# Minibinder design against a Paenibacillus DUF2577 domain-containing protein

Target sequence: MLDIIKQASLGAVSNTNPVALAYGTVVLAQPLQIQVEQRLLLTGAALVVVESVMESKAVIEGREILLRRGLEAGDRVLLVRMQGGQSYIVLDRLVDL

Starting binder sequence: SEARELRRKISMFKFAEQQLRALIRGIDFLERRVAEARARSGSDEEAAELEAELEIMRIVRRRLVYTLRSAIRQRRQYERRLRRALS

Structure prediction before any mutation:
Amino acid sequence: MLDIIKQASLGAVSNTNPVALAYGTVVLAQPLQIQVEQRLLLTGAALVVVESVMESKAVIEGREILLRRGLEAGDRVLLVRMQGGQSYIVLDRLVDL
Amino acid sequence: SEARELRRKISMFKFAEQQLRALIRGIDFLERRVAEARARSGSDEEAAELEAELEIMRIVRRRLVYTLRSAIRQRRQYERRLRRALS
Repeated sequence: MLDIIKQASLGAVSNTNPVALAYGTVVLAQPLQIQVEQRLLLTGAALVVVESVMESKAVIEGREILLRRGLEAGDRVLLVRMQGGQSYIVLDRLVDL
Repeated sequence: SEARELRRKISMFKFAEQQLRALIRGIDFLERRVAEARARSGSDEEAAELEAELEIMRIVRRRLVYTLRSAIRQRRQYERRLRRALS
């Protein structure tokens, strides 16, 4: 893990489980399941998925055109572990990692 | 119920927005510290390393902001749906 990513995560003395950046792997796209480390499988209510990582299509002259593919099994993803460690935000796919 | 599920989603997105804002503030603070260290660096090699770190922080910050904007839009959509479900 890059030192910058660790430093950008907010560790506070008064908080035993602060907000932090994390990595995961998509195990299943529909329904979305993401593996974090060896023991943590994130599903459903534990995931916050924003439009920016979802499949995006446009309709032009009655035809659907794919603008961005959705998450697929095997994708590596950057996550935010929210304070408390119970829920995660999916930020983006990791192309280079 | 639909209303209860929508309230859960709204609450979760509000919390996510707070977390994203906290990370953005943390990166802004760290960027300032690294930029100050770069300005005081005594060698071209150290300065280049610090500049590379700044570039990575800018990339991460940009994605956090983009994600925050998307989260706000989705929360507003859930709020509109909740109002319709309660009317």

The 87-residue binder meets the target with two helices. Helix 1 covers target strand residues Val80 and Ile89 and loop residues including Val19, Val48, Met82 and Gln83. Helix 2 lies against target Val49 to Ser52 and the strand bearing Leu91 and Asp92. Both also reach the target's N-terminal segment. All structures here are computer models, and effects on binding are predicted from them, not measured.

Each design is compared with its parent, the best design so far. Changes are always in the binder.

1. Ile27Leu ranks higher than the starting binder and becomes the parent. In helix 1, isoleucine rests against target Ala8, whereas leucine only grazes it. Binder Ser70 also loses a hydrogen bond to the backbone of target Glu51, so the contacts do not explain the gain.

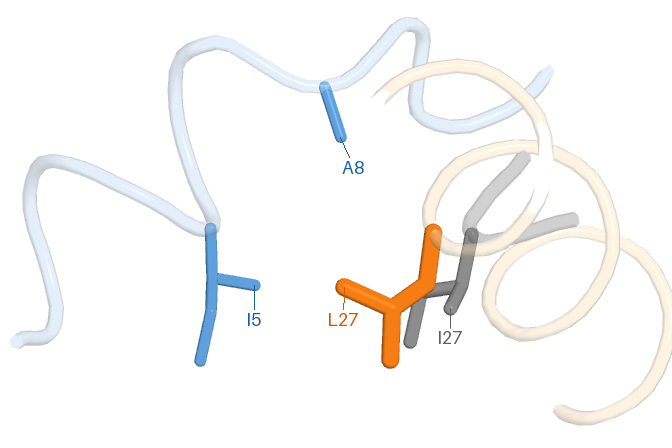
Ile27Leu beside target Ile5 and Ala8, with the old side chain gray, the new one orange and target residues blue. Each close-up shows one of several predicted models, with close polar atoms joined by dashes; some don't hold up in repeat predictions, and the text doesn't count them.

2. Ala22Gln/Phe29Asn/Ser41Ala/Met57Ala is a better predicted binder, and all four changes carry forward. In helix 1, Gln22 now brushes target Ala12, Val19 and Gln83, and Asn29 brushes target Gly11. Loop residue 41 stays off the interface, while Ala57 in helix 2 gives up most of methionine's contact with target Ile4. Binder Leu23 gains packing against target Leu21, which may help, but no single change can be credited.

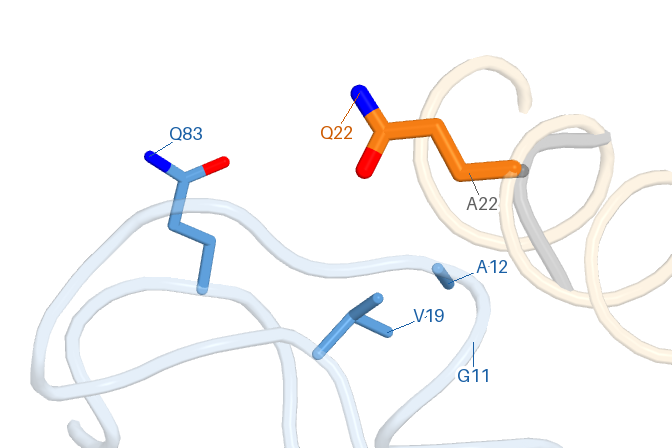
Ala22Gln with target Gly11, Ala12, Val19 and Gln83.

3. Ile56Lys ranks far lower and is dropped. The helix 2 isoleucine lies against target Met1, while lysine finds no lasting partner. Exchanging a hydrophobic contact for a charge is a plausible cause.

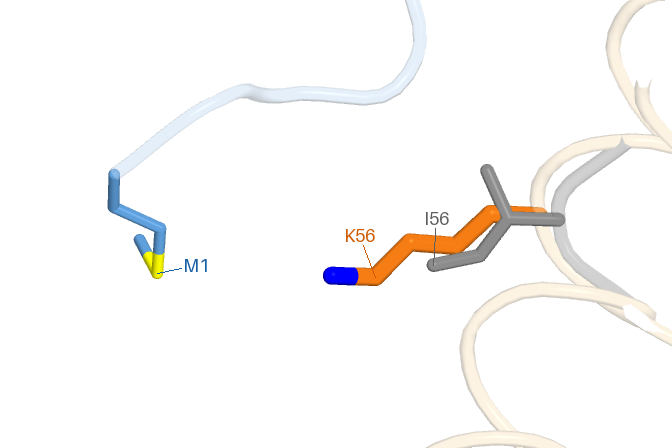
Ile56Lys with target Met1.

4. Leu20His is expected to be a much weaker binder and is not kept. Leucine in helix 1 sits against target Ile89; with histidine, the binder cannot be placed reliably. A polar ring probably suits this hydrophobic strand surface poorly.

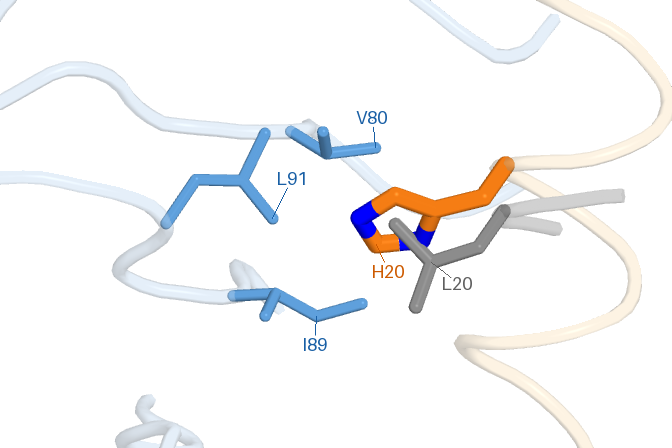
Leu20His with target Val80, Ile89 and Leu91.

5. Glu53Lys/Ile56Lys/Leu64Phe, all in helix 2, ranks much lower, so the parent stays. Lys53 keeps contact with target Ile4 and adds a hydrogen bond to target Gln7. Phe64 retains target Leu91 and reaches Ile5, but Lys56 loses target Met1. Elsewhere, some packing is gained on the target's N-terminal segment, while helix 1 loses contacts with target Ala8, Val19 and Leu21. Ile56Lys, costly alone, may be enough to explain the result.

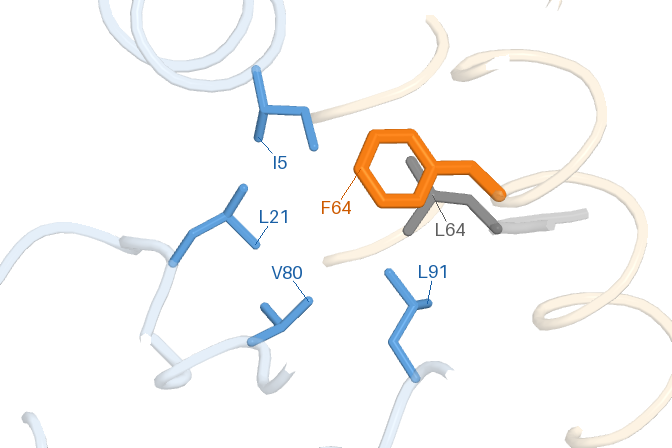
Leu64Phe with target Ile5, Leu21, Val80 and Leu91.

6. Gln74Asn gives a far poorer predicted binder and is discarded. From helix 2, glutamine hydrogen-bonds to the backbone of target Val49 and Glu51 and lies against Val50 and Glu51. Asparagine only skims these residues. It has the same amide on a chain one carbon shorter, so reach appears to matter.

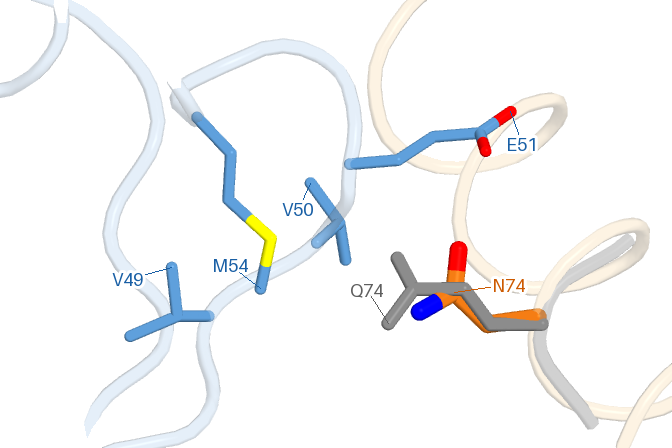
Gln74Asn with target Val49, Val50, Glu51 and Met54.

7. With Arg63Leu, the design ranks lower and is set aside. Arginine in helix 2 forms a salt bridge with target Asp92 and a hydrogen bond to the backbone of target Leu91. Leucine still touches both residues but can make neither bond, suggesting that packing alone is no substitute.

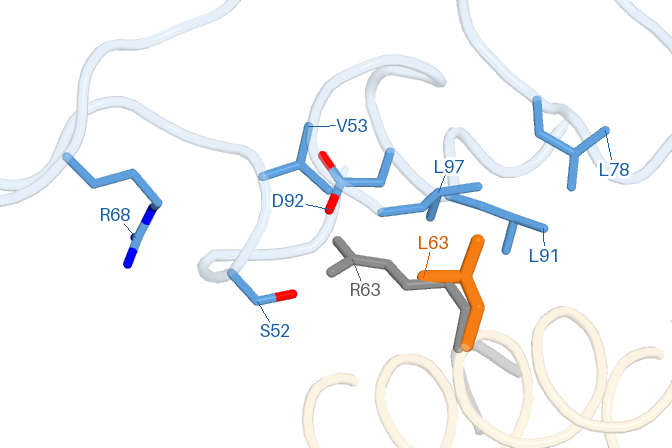
Arg63Leu amid target residues including Leu78, Leu91, Asp92 and Leu97.

8. Glu53Lys/Leu64Phe/Gln77Arg is expected to be a much weaker binder and is dropped. Lys53 and Phe64 make the same contacts as in design 5. Arg77 in helix 2 turns a faint contact with target Glu51 into a salt bridge, and binder Arg73 forms another. However, binder Leu23 loses target Leu21 and Val80, and binder Gln19 loses target Val19. The bulkier Phe64 may disturb helix 1, though its effect is not isolated.

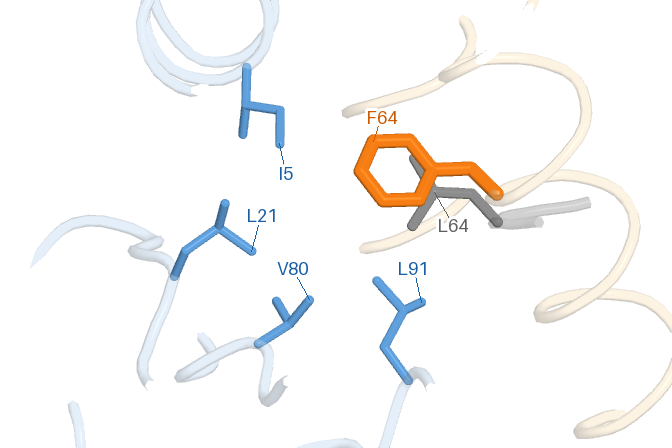
Leu64Phe near target Ile5, Leu21, Val80 and Leu91.

9. Glu49Ala/Ile56Lys/Gln77Arg ranks far lower, leaving the parent in place. Position 49 in helix 2 stays clear of the target, Lys56 trades target Met1 for Ile4, and Arg77 again pairs with target Glu51. Binder Gln19 loses packing against target Val19 and Gln83. The result fits the cost of Ile56Lys alone, and the new salt bridge does not rescue the design.

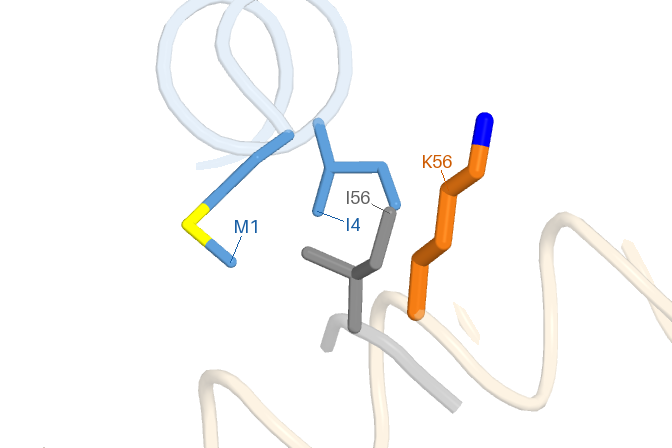
Ile56Lys with target Met1 and Ile4.

10. Gln22Leu/Glu53Lys/Glu55Arg is expected to be a stronger binder and becomes the parent. Leu22, like glutamine, only grazes target Val19 and Gln83. Lys53 gives up the contact with target Ile4, and position 55 in helix 2 has no steady partner before or after. These contacts do not account for the gain, but Lys53, also present in designs 5 and 8, is evidently tolerated here.

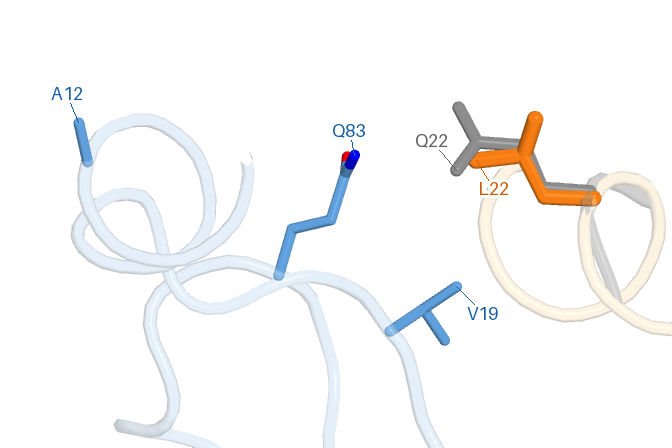
Gln22Leu with target Ala12, Val19 and Gln83.

11. Phe15Met/Leu23Trp/Ser70Asn is a much poorer predicted binder and is not kept. In helix 1, Met15 retains target Met82, while Trp23 keeps target Leu21 but exchanges Val19 and Val80 for Ile5 and Ala20. In helix 2, Asn70 hydrogen-bonds to target Ser52 and the Leu91 backbone but lacks serine's packing against Val50. The binder shifts, and its Gln19 loses the bond to the target Gln83 backbone. Crowding by tryptophan is one possible cause.

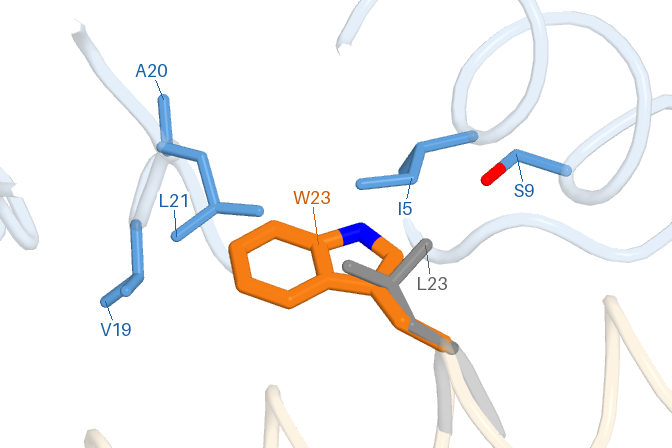
Leu23Trp with target Ile5, Ser9, Val19, Ala20 and Leu21, the old binder overlaid on the new pose.

12. Leu64Glu ranks much lower and is discarded. Leucine rests on target Leu91, whereas glutamate makes no stable contact. The binder moves, and its Arg63 loses its backbone hydrogen bond and packing at target Leu91 and Asp92. The cost of burying a carboxylate on a hydrophobic strand is the likely reason.

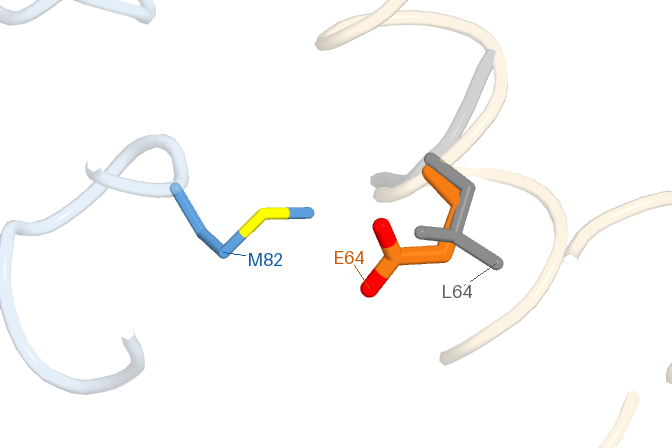
Leu64Glu with target Met82, the old binder overlaid on the new pose.

13. Ala16Phe/Ile59Trp/Arg63Met yields a far poorer predicted binder and is dropped. In the parent, Ala16 of helix 1 fits against target Ile89, Ile59 of helix 2 touches target Leu97, and Arg63 bonds to target Leu91 and Asp92. The new complex is too uncertain for its contacts to be read. Added bulk and the loss of arginine's bonds could both contribute.

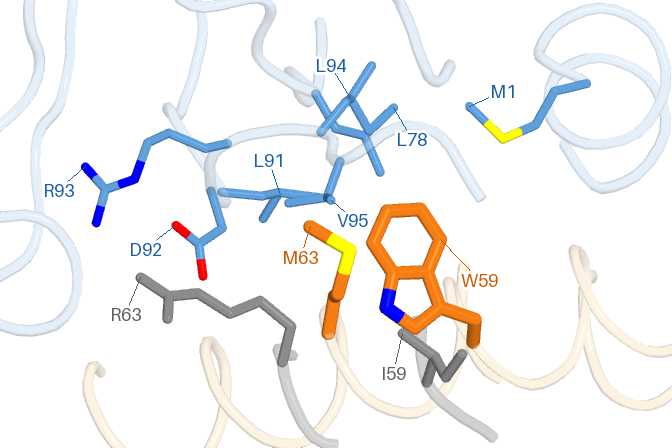
Arg63Met and Ile59Trp amid target residues including Met1, Leu78, Leu91 and Asp92.

14. Phe13Leu/Leu27Val/Thr67Ser ranks far lower, and the parent stands. In helix 1, Leu13 loses phenylalanine's contact with target Val48, while Val27 gains target Ala8. In helix 2, Ser67 replaces threonine's packing against target Val50 and Leu91 with a hydrogen bond to the Leu91 backbone. The binder shifts, and its Gln19 leaves target Met82 and Gln83. Smaller side chains may leave the hydrophobic surface underfilled.

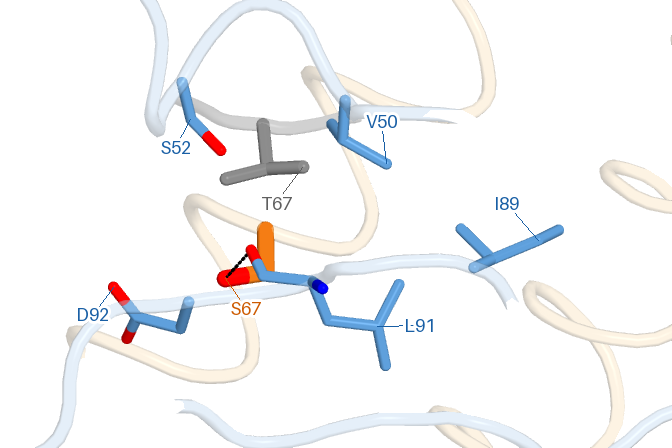
Thr67Ser with target Val50, Ser52, Ile89, Leu91 and Asp92.

15. Val60Ser is expected to be a much weaker binder and is set aside. Valine in helix 2 meets target Leu78, but the small, polar serine holds no contact. As in design 12, binder Arg63 loses its backbone bond and packing at target Leu91 and Asp92, suggesting that hydrophobic neighbors help seat it.

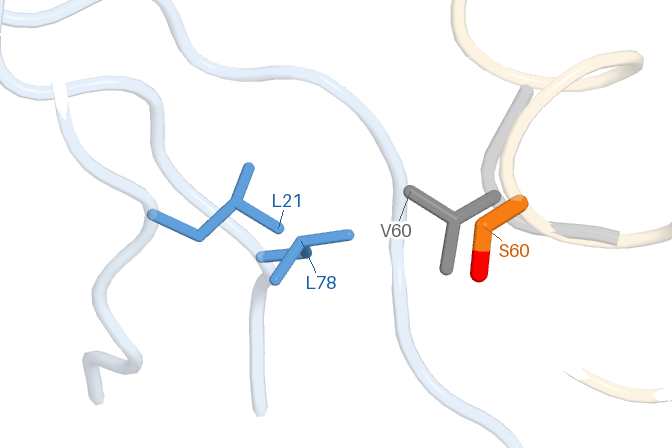
Val60Ser with target Leu21 and Leu78.

16. Ile59Tyr/Val60Met/Tyr66His/Thr67Trp, all in helix 2, ranks much lower and is not kept. Positions 59 and 60 leave target Leu97 and Leu78 for the target's N-terminus, and His66 retains little of tyrosine's contact with target Ser52. Trp67 keeps target Leu91 and reaches Leu78 and Asp92 but loses Val50. Binder Arg63 again loses its backbone bond and packing, perhaps displaced by the tryptophan.

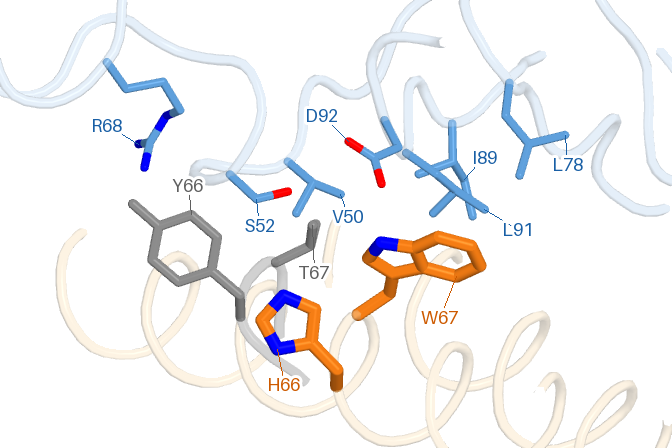
Thr67Trp and Tyr66His amid target residues including Val50, Ser52, Leu78, Leu91 and Asp92.

17. Phe15Tyr is a poorer predicted binder, so phenylalanine stays. Tyrosine preserves the packing against target Met82 and adds a hydrogen bond to the target Gln83 backbone. The contacts leave the decline unexplained.

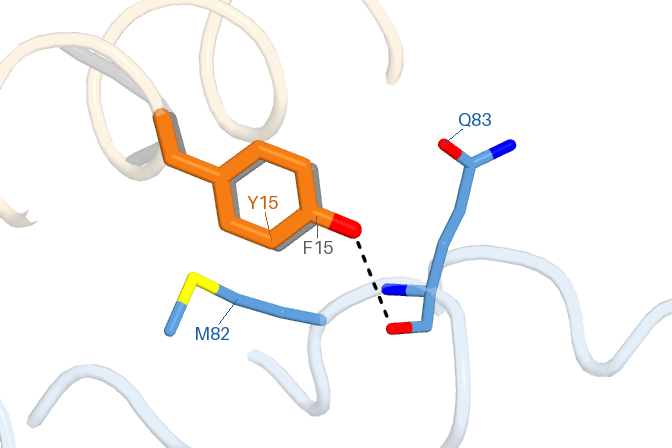
Phe15Tyr with target Met82 and Gln83.

18. Phe15Asn ranks lower and is dropped, although asparagine still contacts target Met82. Tyrosine and asparagine differ greatly in size but both add polarity, which suggests a preference for a nonpolar side chain here.

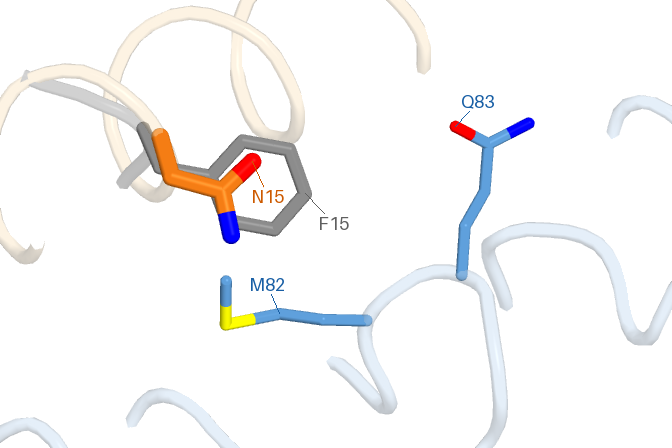
Phe15Asn with target Met82 and Gln83.

Design 10 is the best overall, ranking far higher than the starting binder, with a confidently predicted interface. It carries Ala22Leu/Ile27Leu/Phe29Asn/Ser41Ala/Glu53Lys/Glu55Arg/Met57Ala, all at the rim of the interface or away from it.

Final binder sequence: SEARELRRKISMFKFAEQQLRLLIRGLDNLERRVAEARARAGSDEEAAELEAKLRIARIVRRRLVYTLRSAIRQRRQYERRLRRALS

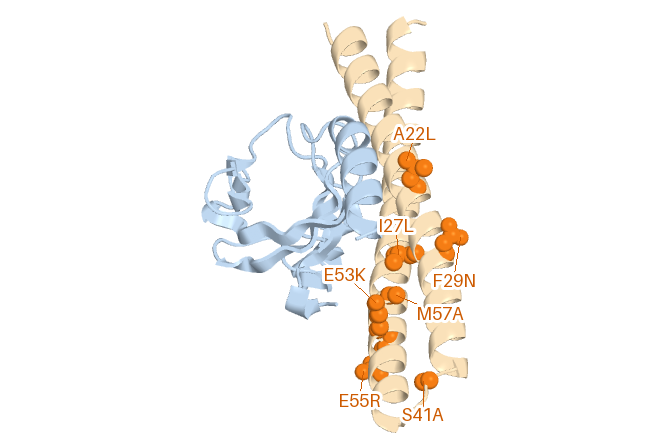
The final complex, with the target pale blue, the binder pale orange and side chains that differ from the start as orange spheres.

Against this target, the predictions favor a closely fitted hydrophobic center. Binder Ala16 and Leu20 cover target Ile89, Leu23 covers target Val19, Leu21 and Val80, Val60 meets target Leu78, and Leu64 and Thr67 meet target Leu91. Nonpolar rings at binder positions 13 and 15 lie on target Val48 and Met82. Around this center, the predictions favor long polar side chains that reach the target backbone: Gln19 to target Gln83, Gln74 to target Glu51, and Arg63 to target Leu91, with a salt bridge to Asp92.

They disfavor added polarity or charge at binder positions 15, 20, 56, 60 and 64, a shorter amide at 74, and loss of arginine at 63. Large aromatics at 16, 23, 59, 64 and 67 also call for caution, though they appear only alongside other changes. Extra hydrogen bonds and salt bridges do not compensate for disturbed central packing in these models, which favor keeping the center intact and varying its surroundings.